Tuning a nanobody against a CopC domain-containing protein

The starting design is a nanobody (VHH) that lies across the strands of a CopC domain-containing protein from Hyphomicrobiales. The structures and binding effects here may be plausible, but all are computed, not measured.

Target: MKIKTILLGGLTVLFSTFASLAHSPMKSTSPENEAMLDAEPEMLHLNFAKPARVLKVVMTHSTADASHETRVEIPTKDAVEEMHLTPEFMGEGTYKVEWRALGEDGHVIKGDFTFDVAG

Starting nanobody: QVQLQESGGGLVQPGGSLRLSCAASGFTINDYEMYWVRQAPEKGLEWVSTIVDGTDDTYYADSVKGRFTVSRDNAKNTLYLQMNSLKPEDAAQYYCAKDDESLKRGTFPYRGQGTQVTVSS

Co-folded model of the target and the binder:
Amino acid sequence: MKIKTILLGGLTVLFSTFASLAHSPMKSTSPENEAMLDAEPEMLHLNFAKPARVLKVVMTHSTADASHETRVEIPTKDAVEEMHLTPEFMGEGTYKVEWRALGEDGHVIKGDFTFDVAG
Amino acid sequence: QVQLQESGGGLVQPGGSLRLSCAASGFTINDYEMYWVRQAPEKGLEWVSTIVDGTDDTYYADSVKGRFTVSRDNAKNTLYLQMNSLKPEDAAQYYCAKDDESLKRGTFPYRGQGTQVTVSS
Repeated sequence: MKIKTILLGGLTVLFSTFASLAHSPMKSTSPENEAMLDAEPEMLHLNFAKPARVLKVVMTHSTADASHETRVEIPTKDAVEEMHLTPEFMGEGTYKVEWRALGEDGHVIKGDFTFDVAG
Repeated sequence: QVQLQESGGGLVQPGGSLRLSCAASGFTINDYEMYWVRQAPEKGLEWVSTIVDGTDDTYYADSVKGRFTVSRDNAKNTLYLQMNSLKPEDAAQYYCAKDDESLKRGTFPYRGQGTQVTVSS
């Protein structure tokens, strides 16, 4: 039986592997990662699994021959479960959003997501 | 070689002040998020303060906000932590740490030997 085997044989090994895949610091974003949009979004929404202090957000807009980075203004230094960001979007192209934050215990968490805006 | 050397710790009375220094070599501190962390007996590593790369934006743990101030002197490539109104619970080994610029996630592999802060009651 899986439950009894987990309790008896190598509990930490099997649960550790499974637990690693289940513990994402970012619960969701809007736009969703790899989203294909018909128009610029109104905002970026970061939704953390637990409160985090956002340190830096960099948005890169790319077209065929050019790219531009924007350091997005962070509206609060407080720990929050969600954050709404209103950078100036630059029209059609590929956007990559890279973020960095501190978890409740001060550990660094980071990630990224992308979305495309169709022309 | 990335190197960090903390100094300025010592013994103070409750309510006293200390200024910690972190001399950095092998990299430019203004290009990285820089951190102060501490470790008290029987506790894990605790985040204290952060200064963001290229800006004067600073962040503090709730337990030290209003009492501690992080700063840097880019000409000296040195990070500072001004600690005022010290309490017994602030006693710890204090480390400065450099953010990992690689894709290695959530670690502080670059920190110094630390400097001890002791607050006598």

Numbering is sequential along each chain, not an antibody scheme. The binder's Glu33, Asp53 and Asp99 pair with a basic patch of target Lys56, Arg71 and Arg100. Binder Tyr59 rests on target Leu55 and Lys77, while binder Tyr35, Trp47 and Phe108 cover the area around target Leu102 and Val108. Each step mutates the current lead, initially this design.

1. Arg105 to Ala shortens a CDR3 residue with no consistent target contact. Predicted binding is essentially unchanged, and the mutation is not kept. Alanine finds no partner either, so there seems little to lose in this pose.

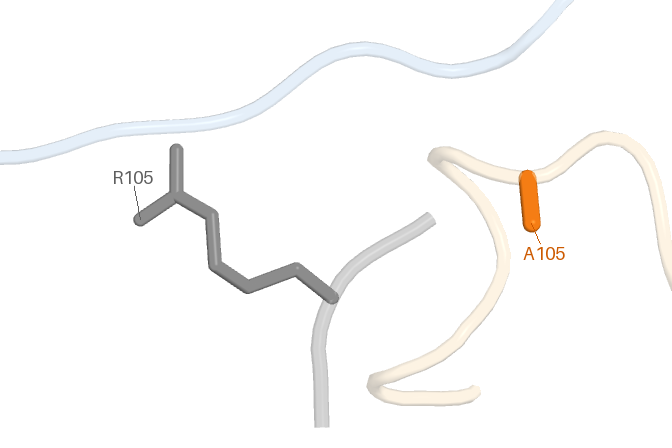
Arg105 to Ala, with the old side chain gray and the new one orange; target residues, otherwise blue, are too distant to appear. Here and below, any dashes link polar atoms that lie close in one sampled model; only those that persist from model to model count as bonds in the text.

2. Leu103 to Lys changes a CDR3 residue that only grazes target Lys110. The modelled interface improves, making this the current lead. A backbone hydrogen bond forms to that lysine, and binder Glu101 replaces Asp99 in pairing with target Arg100. A polar residue may suit this lightly contacting spot better than leucine.

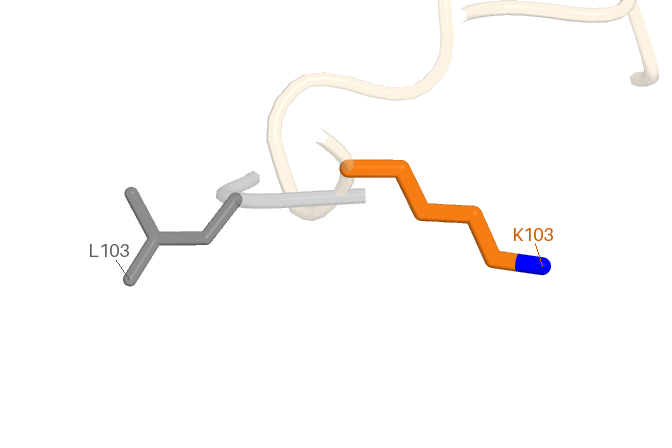
Leu103 to Lys, with no target residue near enough to draw.

3. Lys103 to Asp reverses the charge of the residue whose backbone bonds to target Lys110. The predicted effect is negative, so lysine stays. The bond survives, but binder Arg105 loses a salt bridge it has in the current lead, to target Asp105. Another acid may unsettle an already acid-rich loop.

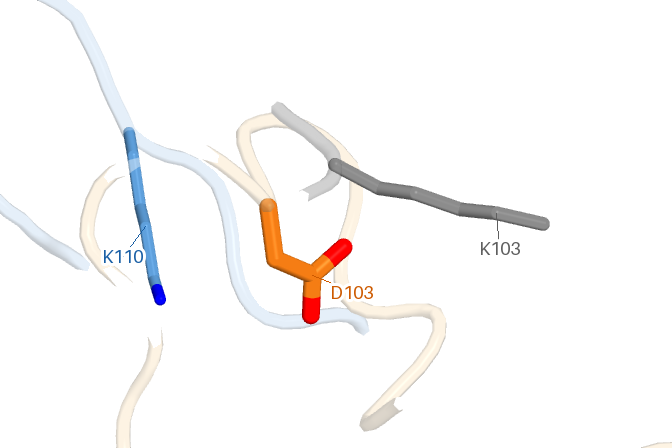
Lys103 to Asp, beside target Lys110.

4. Lys104 to Tyr and Gly106 to Ser alter residues that pair backbone to backbone with target Lys110 and Val108, respectively. This variant is predicted to bind worse and is dropped. Both pairings persist, with tyrosine against target Pro25 and serine against target Val108, but binder Tyr35, Trp47 and Asp99 lose packing contacts. This step alone cannot separate the mutations.

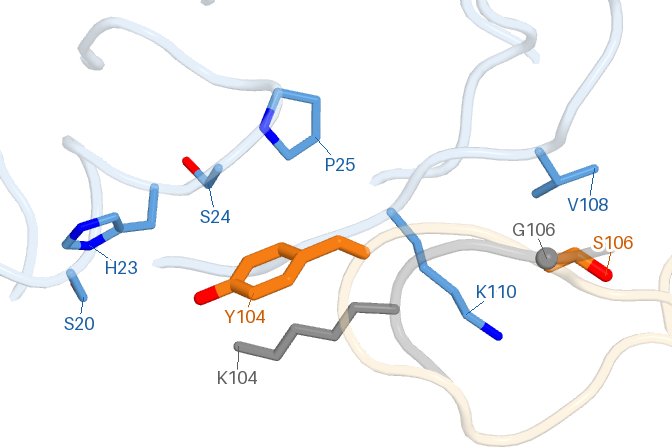
Lys104 to Tyr and Gly106 to Ser, with target residues including Pro25, Val108 and Lys110.

5. Asp100 to Thr removes a CDR3 acid whose backbone bonds to target Lys110. The modelled interface deteriorates, and aspartate remains. Threonine keeps that bond, though binder Lys103 loses its own. Negative charge probably helps near this basic patch.

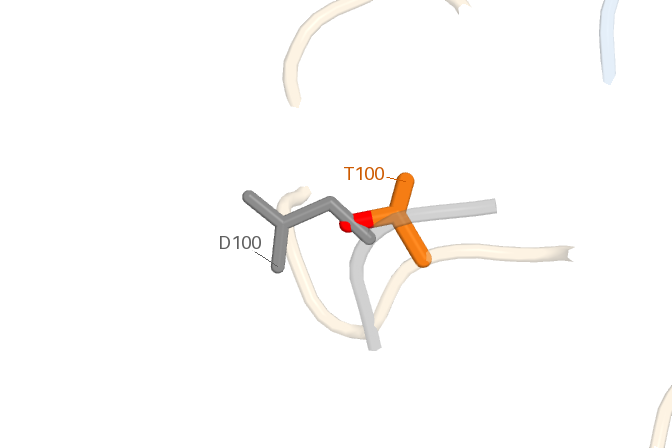
Asp100 to Thr, with no target residue in drawing range.

6. Glu33 to Tyr replaces the CDR1 acid that bridges target Lys56 and Arg100. It is predicted to destabilize the complex greatly and is discarded. The ring lies against target Leu55 and Arg100, but that packing apparently cannot make up for the lost salt bridges.

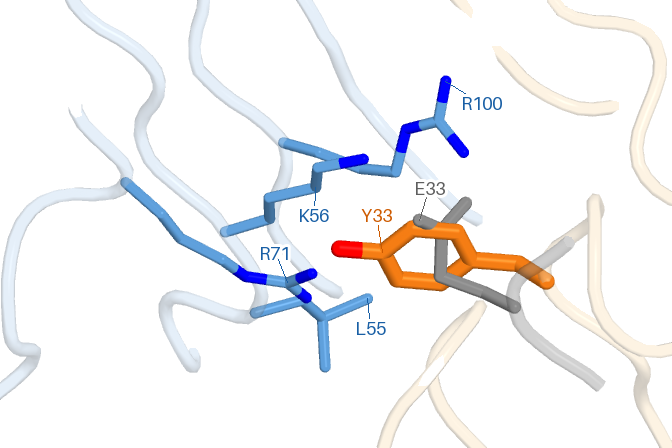
Glu33 to Tyr, among target Leu55, Lys56, Arg71 and Arg100.

7. Tyr59 to Ile changes a CDR2 residue that contacts target Val54, Leu55 and Lys77 and hydrogen-bonds to the valine's backbone. The predicted effect is strongly negative, so the current lead stands. Isoleucine retains target Leu55 and Lys77 but loses Val54. A short, branched chain probably covers this surface less well than a ring.

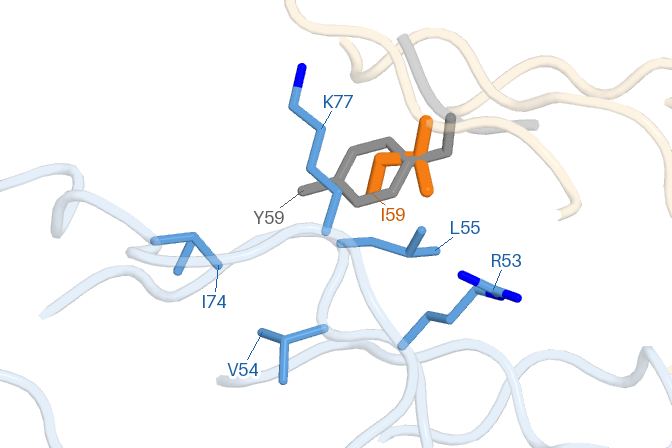
Tyr59 to Ile, with target Arg53, Val54, Leu55, Ile74 and Lys77.

8. Gly106 to Ser, now alone, revisits the backbone pairing with target Val108. The design is predicted to bind better and becomes the current lead. Contacts are unchanged and do not explain the gain, though serine may stiffen the loop. Tyr104 now looks like the liability in step 4.

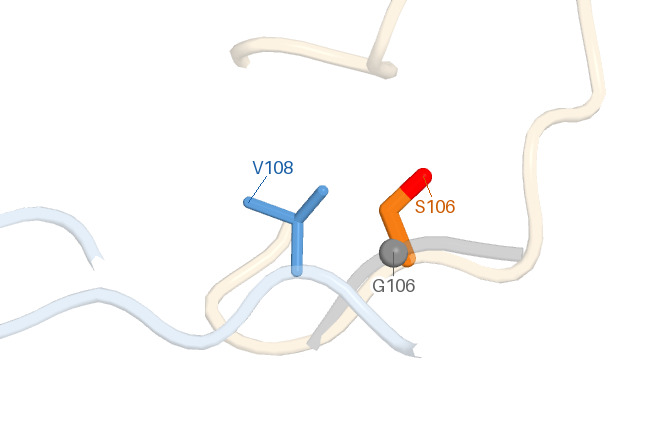
Gly106 to Ser, beside target Val108.

9. Arg105 to Asn comes with Ser106 to Ile. The arginine now bridges to target Asp105 and contacts target His107 and Ile109, while the serine pairs with target Val108. The modelled interface deteriorates sharply, and neither is kept. Asparagine makes only glancing contacts and isoleucine loses the backbone pairing, so either could be responsible.

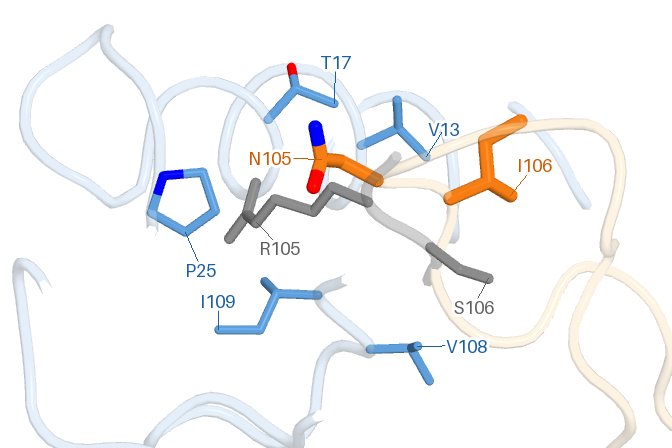
Arg105 to Asn and Ser106 to Ile, with target Val13, Thr17, Pro25, Val108 and Ile109.

10. Tyr59 to Phe removes the hydroxyl from the residue bonded to target Val54, and Thr107 to Lys replaces a CDR3 residue resting on target His107. Together they are predicted to stabilize the complex, and both carry forward. Phenylalanine lies on target Arg53, Leu55 and Lys77. Lysine contacts target Gly106 and His107 and hydrogen-bonds to the target Asp105 backbone, plausibly thanks to its reach, although the credit cannot be divided here.

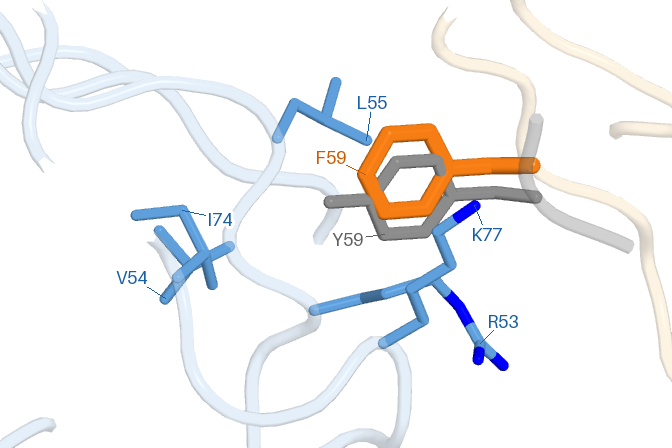
Tyr59 to Phe, with target Arg53, Val54, Leu55, Ile74 and Lys77.

11. Phe59 to Arg and Glu101 to Gln replace that ring and a CDR3 acid paired with target Arg100. The result is predicted to bind far worse and is set aside. Arginine keeps the packing and bonds to target Val54, but brings positive charge near target Lys77. Glutamine loses the salt bridge, so both charge changes may hurt.

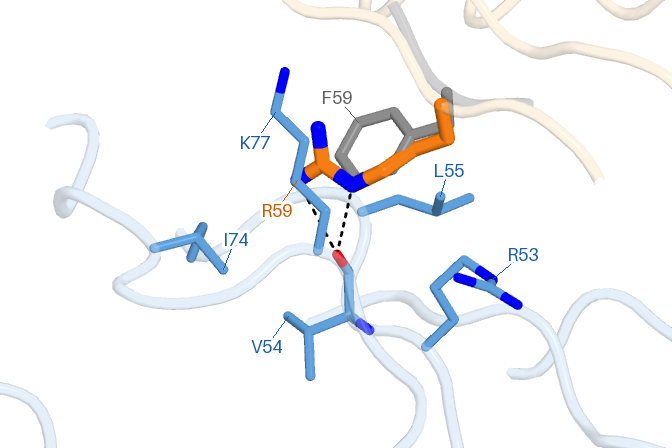
Phe59 to Arg, with target Arg53, Val54, Leu55, Ile74 and Lys77.

12. Lys103 to Asn neutralizes a residue whose backbone bonds to target Lys110. The predicted effect is positive, and asparagine joins the current lead. It merely brushes that lysine, against which binder Lys104 now packs, and binder Glu101 loses its salt bridge. These contacts offer no clear explanation, but the position seems to prefer polar, nonacidic residues.

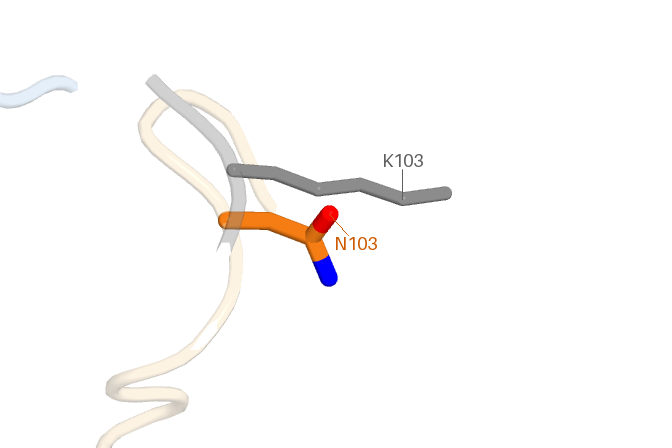
Lys103 to Asn, with no target residue close enough to show.

13. Thr58 to Gln and Phe59 to Val change CDR2, where threonine's backbone bonds to target Lys77 and the ring covers target Arg53, Leu55 and Lys77. The pair is predicted to destabilize the complex and is dropped. Both positions keep their partners and salt bridges appear elsewhere, leaving the cause unclear. Valine may simply bury less surface.

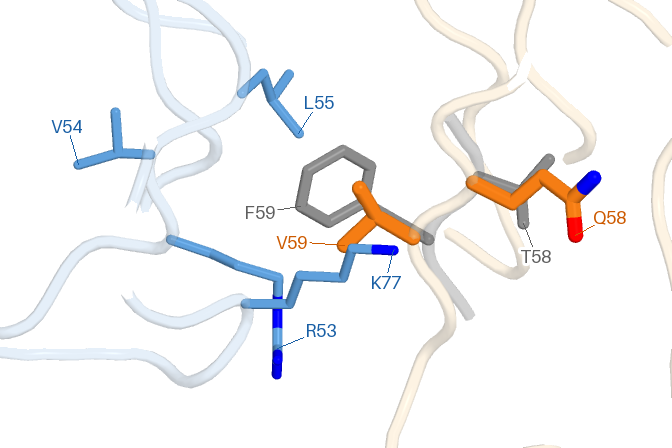
Thr58 to Gln and Phe59 to Val, with target Arg53, Val54, Leu55 and Lys77.

14. Lys107 to Thr reverts the residue contacting target Asp105, Gly106 and His107. The modelled interface deteriorates greatly, so lysine stays. Threonine scarcely reaches the histidine and loses the hydrogen bond. This isolates the lysine's value and suggests it contributes much of the gain in step 10.

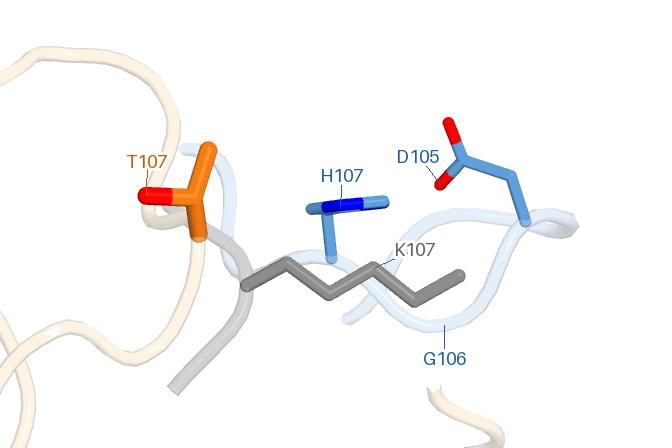
Lys107 to Thr, beside target Asp105, Gly106 and His107.

15. Arg105 to Tyr replaces the side chain engaging target Asp105, His107 and Ile109. The mutant is predicted to bind worse and is not adopted. Tyrosine retains only the isoleucine contact, and binder Lys107 loses its hydrogen bond. Unlike in step 1, the arginine has partners, which probably explains why it now matters.

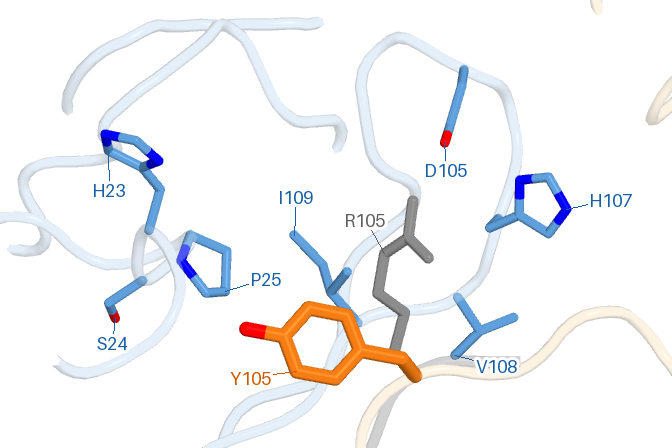
Arg105 to Tyr, with target residues including Asp105, His107 and Ile109.

16. Asp99 to Arg reverses a CDR3 charge paired with target Arg100 and Lys110. The predicted effect is negative and large, so aspartate is retained. Arginine touches target Val108 but sits close to both basic residues, and binder Glu33 and Asp53 also lose salt bridges. Repulsion is the likely cause.

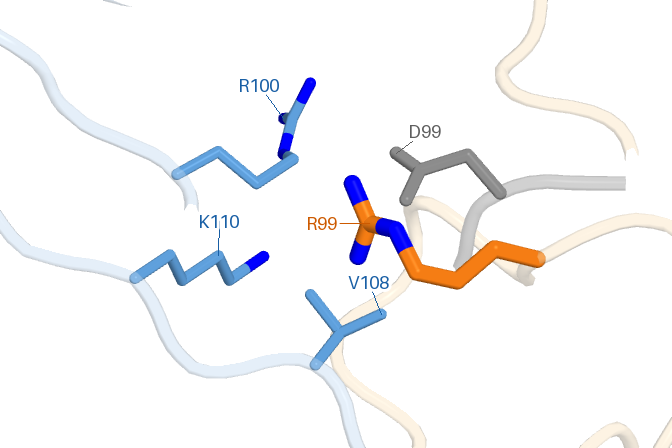
Asp99 to Arg, among target Arg100, Val108 and Lys110.

17. Phe59 to Gln puts an amide where the ring meets target Arg53, Leu55 and Lys77. The modelled interface deteriorates, leaving phenylalanine in place. Glutamine bonds to the target Val54 backbone but loses target Arg53, suggesting that aromatic packing matters more than this hydrogen bond.

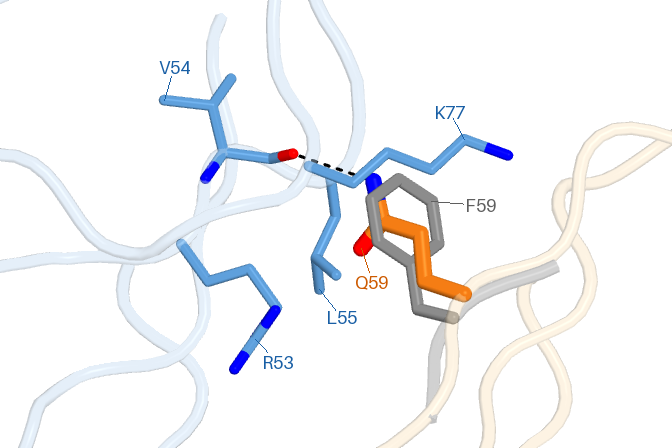
Phe59 to Gln, with target Arg53, Val54, Leu55 and Lys77.

18. Asp100 to Glu and Ser106 to Leu enlarge residues whose backbones bond to target Lys110 and Val108, respectively. The combination is predicted to bind much worse and is discarded. Glutamate touches target Val108, but both bonds vanish, as does binder Lys104's backbone pairing. As in step 9, bulk at position 106 is a suspect, though never tested alone.

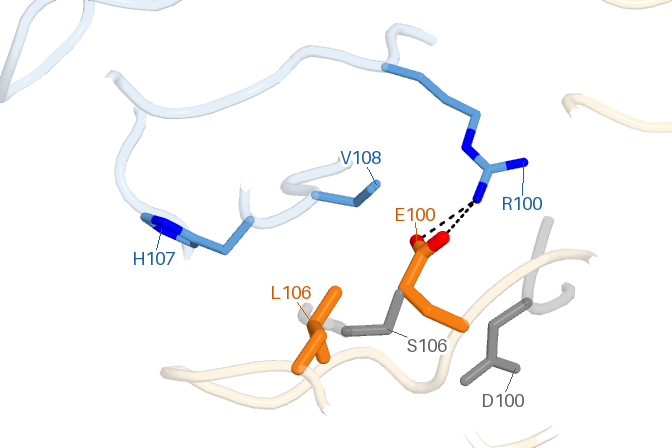
Asp100 to Glu and Ser106 to Leu, with target Arg100, His107 and Val108.

The best design comes from step 12 and carries Tyr59 to Phe, Leu103 to Asn, Gly106 to Ser and Thr107 to Lys. It is predicted to bind far better than the start, with a confidently modelled interface.

Final nanobody: QVQLQESGGGLVQPGGSLRLSCAASGFTINDYEMYWVRQAPEKGLEWVSTIVDGTDDTFYADSVKGRFTVSRDNAKNTLYLQMNSLKPEDAAQYYCAKDDESNKRSKFPYRGQGTQVTVSS

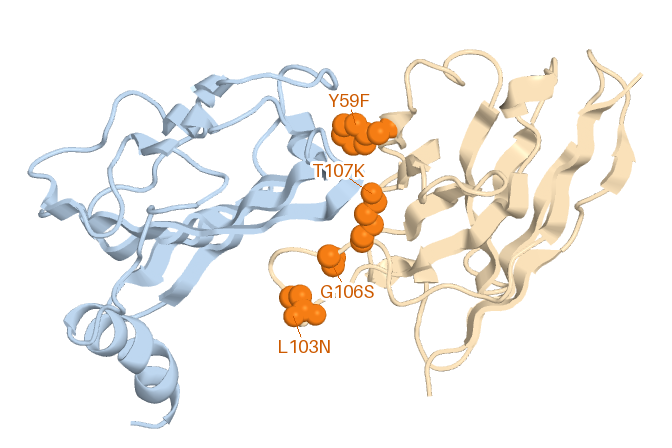
The final complex, with the target pale blue, the binder pale orange and the side chains that differ from the start as orange spheres.

The predictions favor acids at binder positions 33 and 99, facing target Lys56, Arg100 and Lys110, with binder Asp100 retained alongside. They also favor an aromatic ring at binder position 59 over target Leu55. CDR3 does best pairing its backbone with target Val108 and Lys110, with a neutral polar residue at 103, lysine at 104, serine at 106, and long basic side chains at 105 and 107 reaching target Asp105. The changes to avoid are removing those acids, aiming positive charge at the basic patch, giving up the ring at 59, shortening Lys107 and, probably, adding bulk at 106.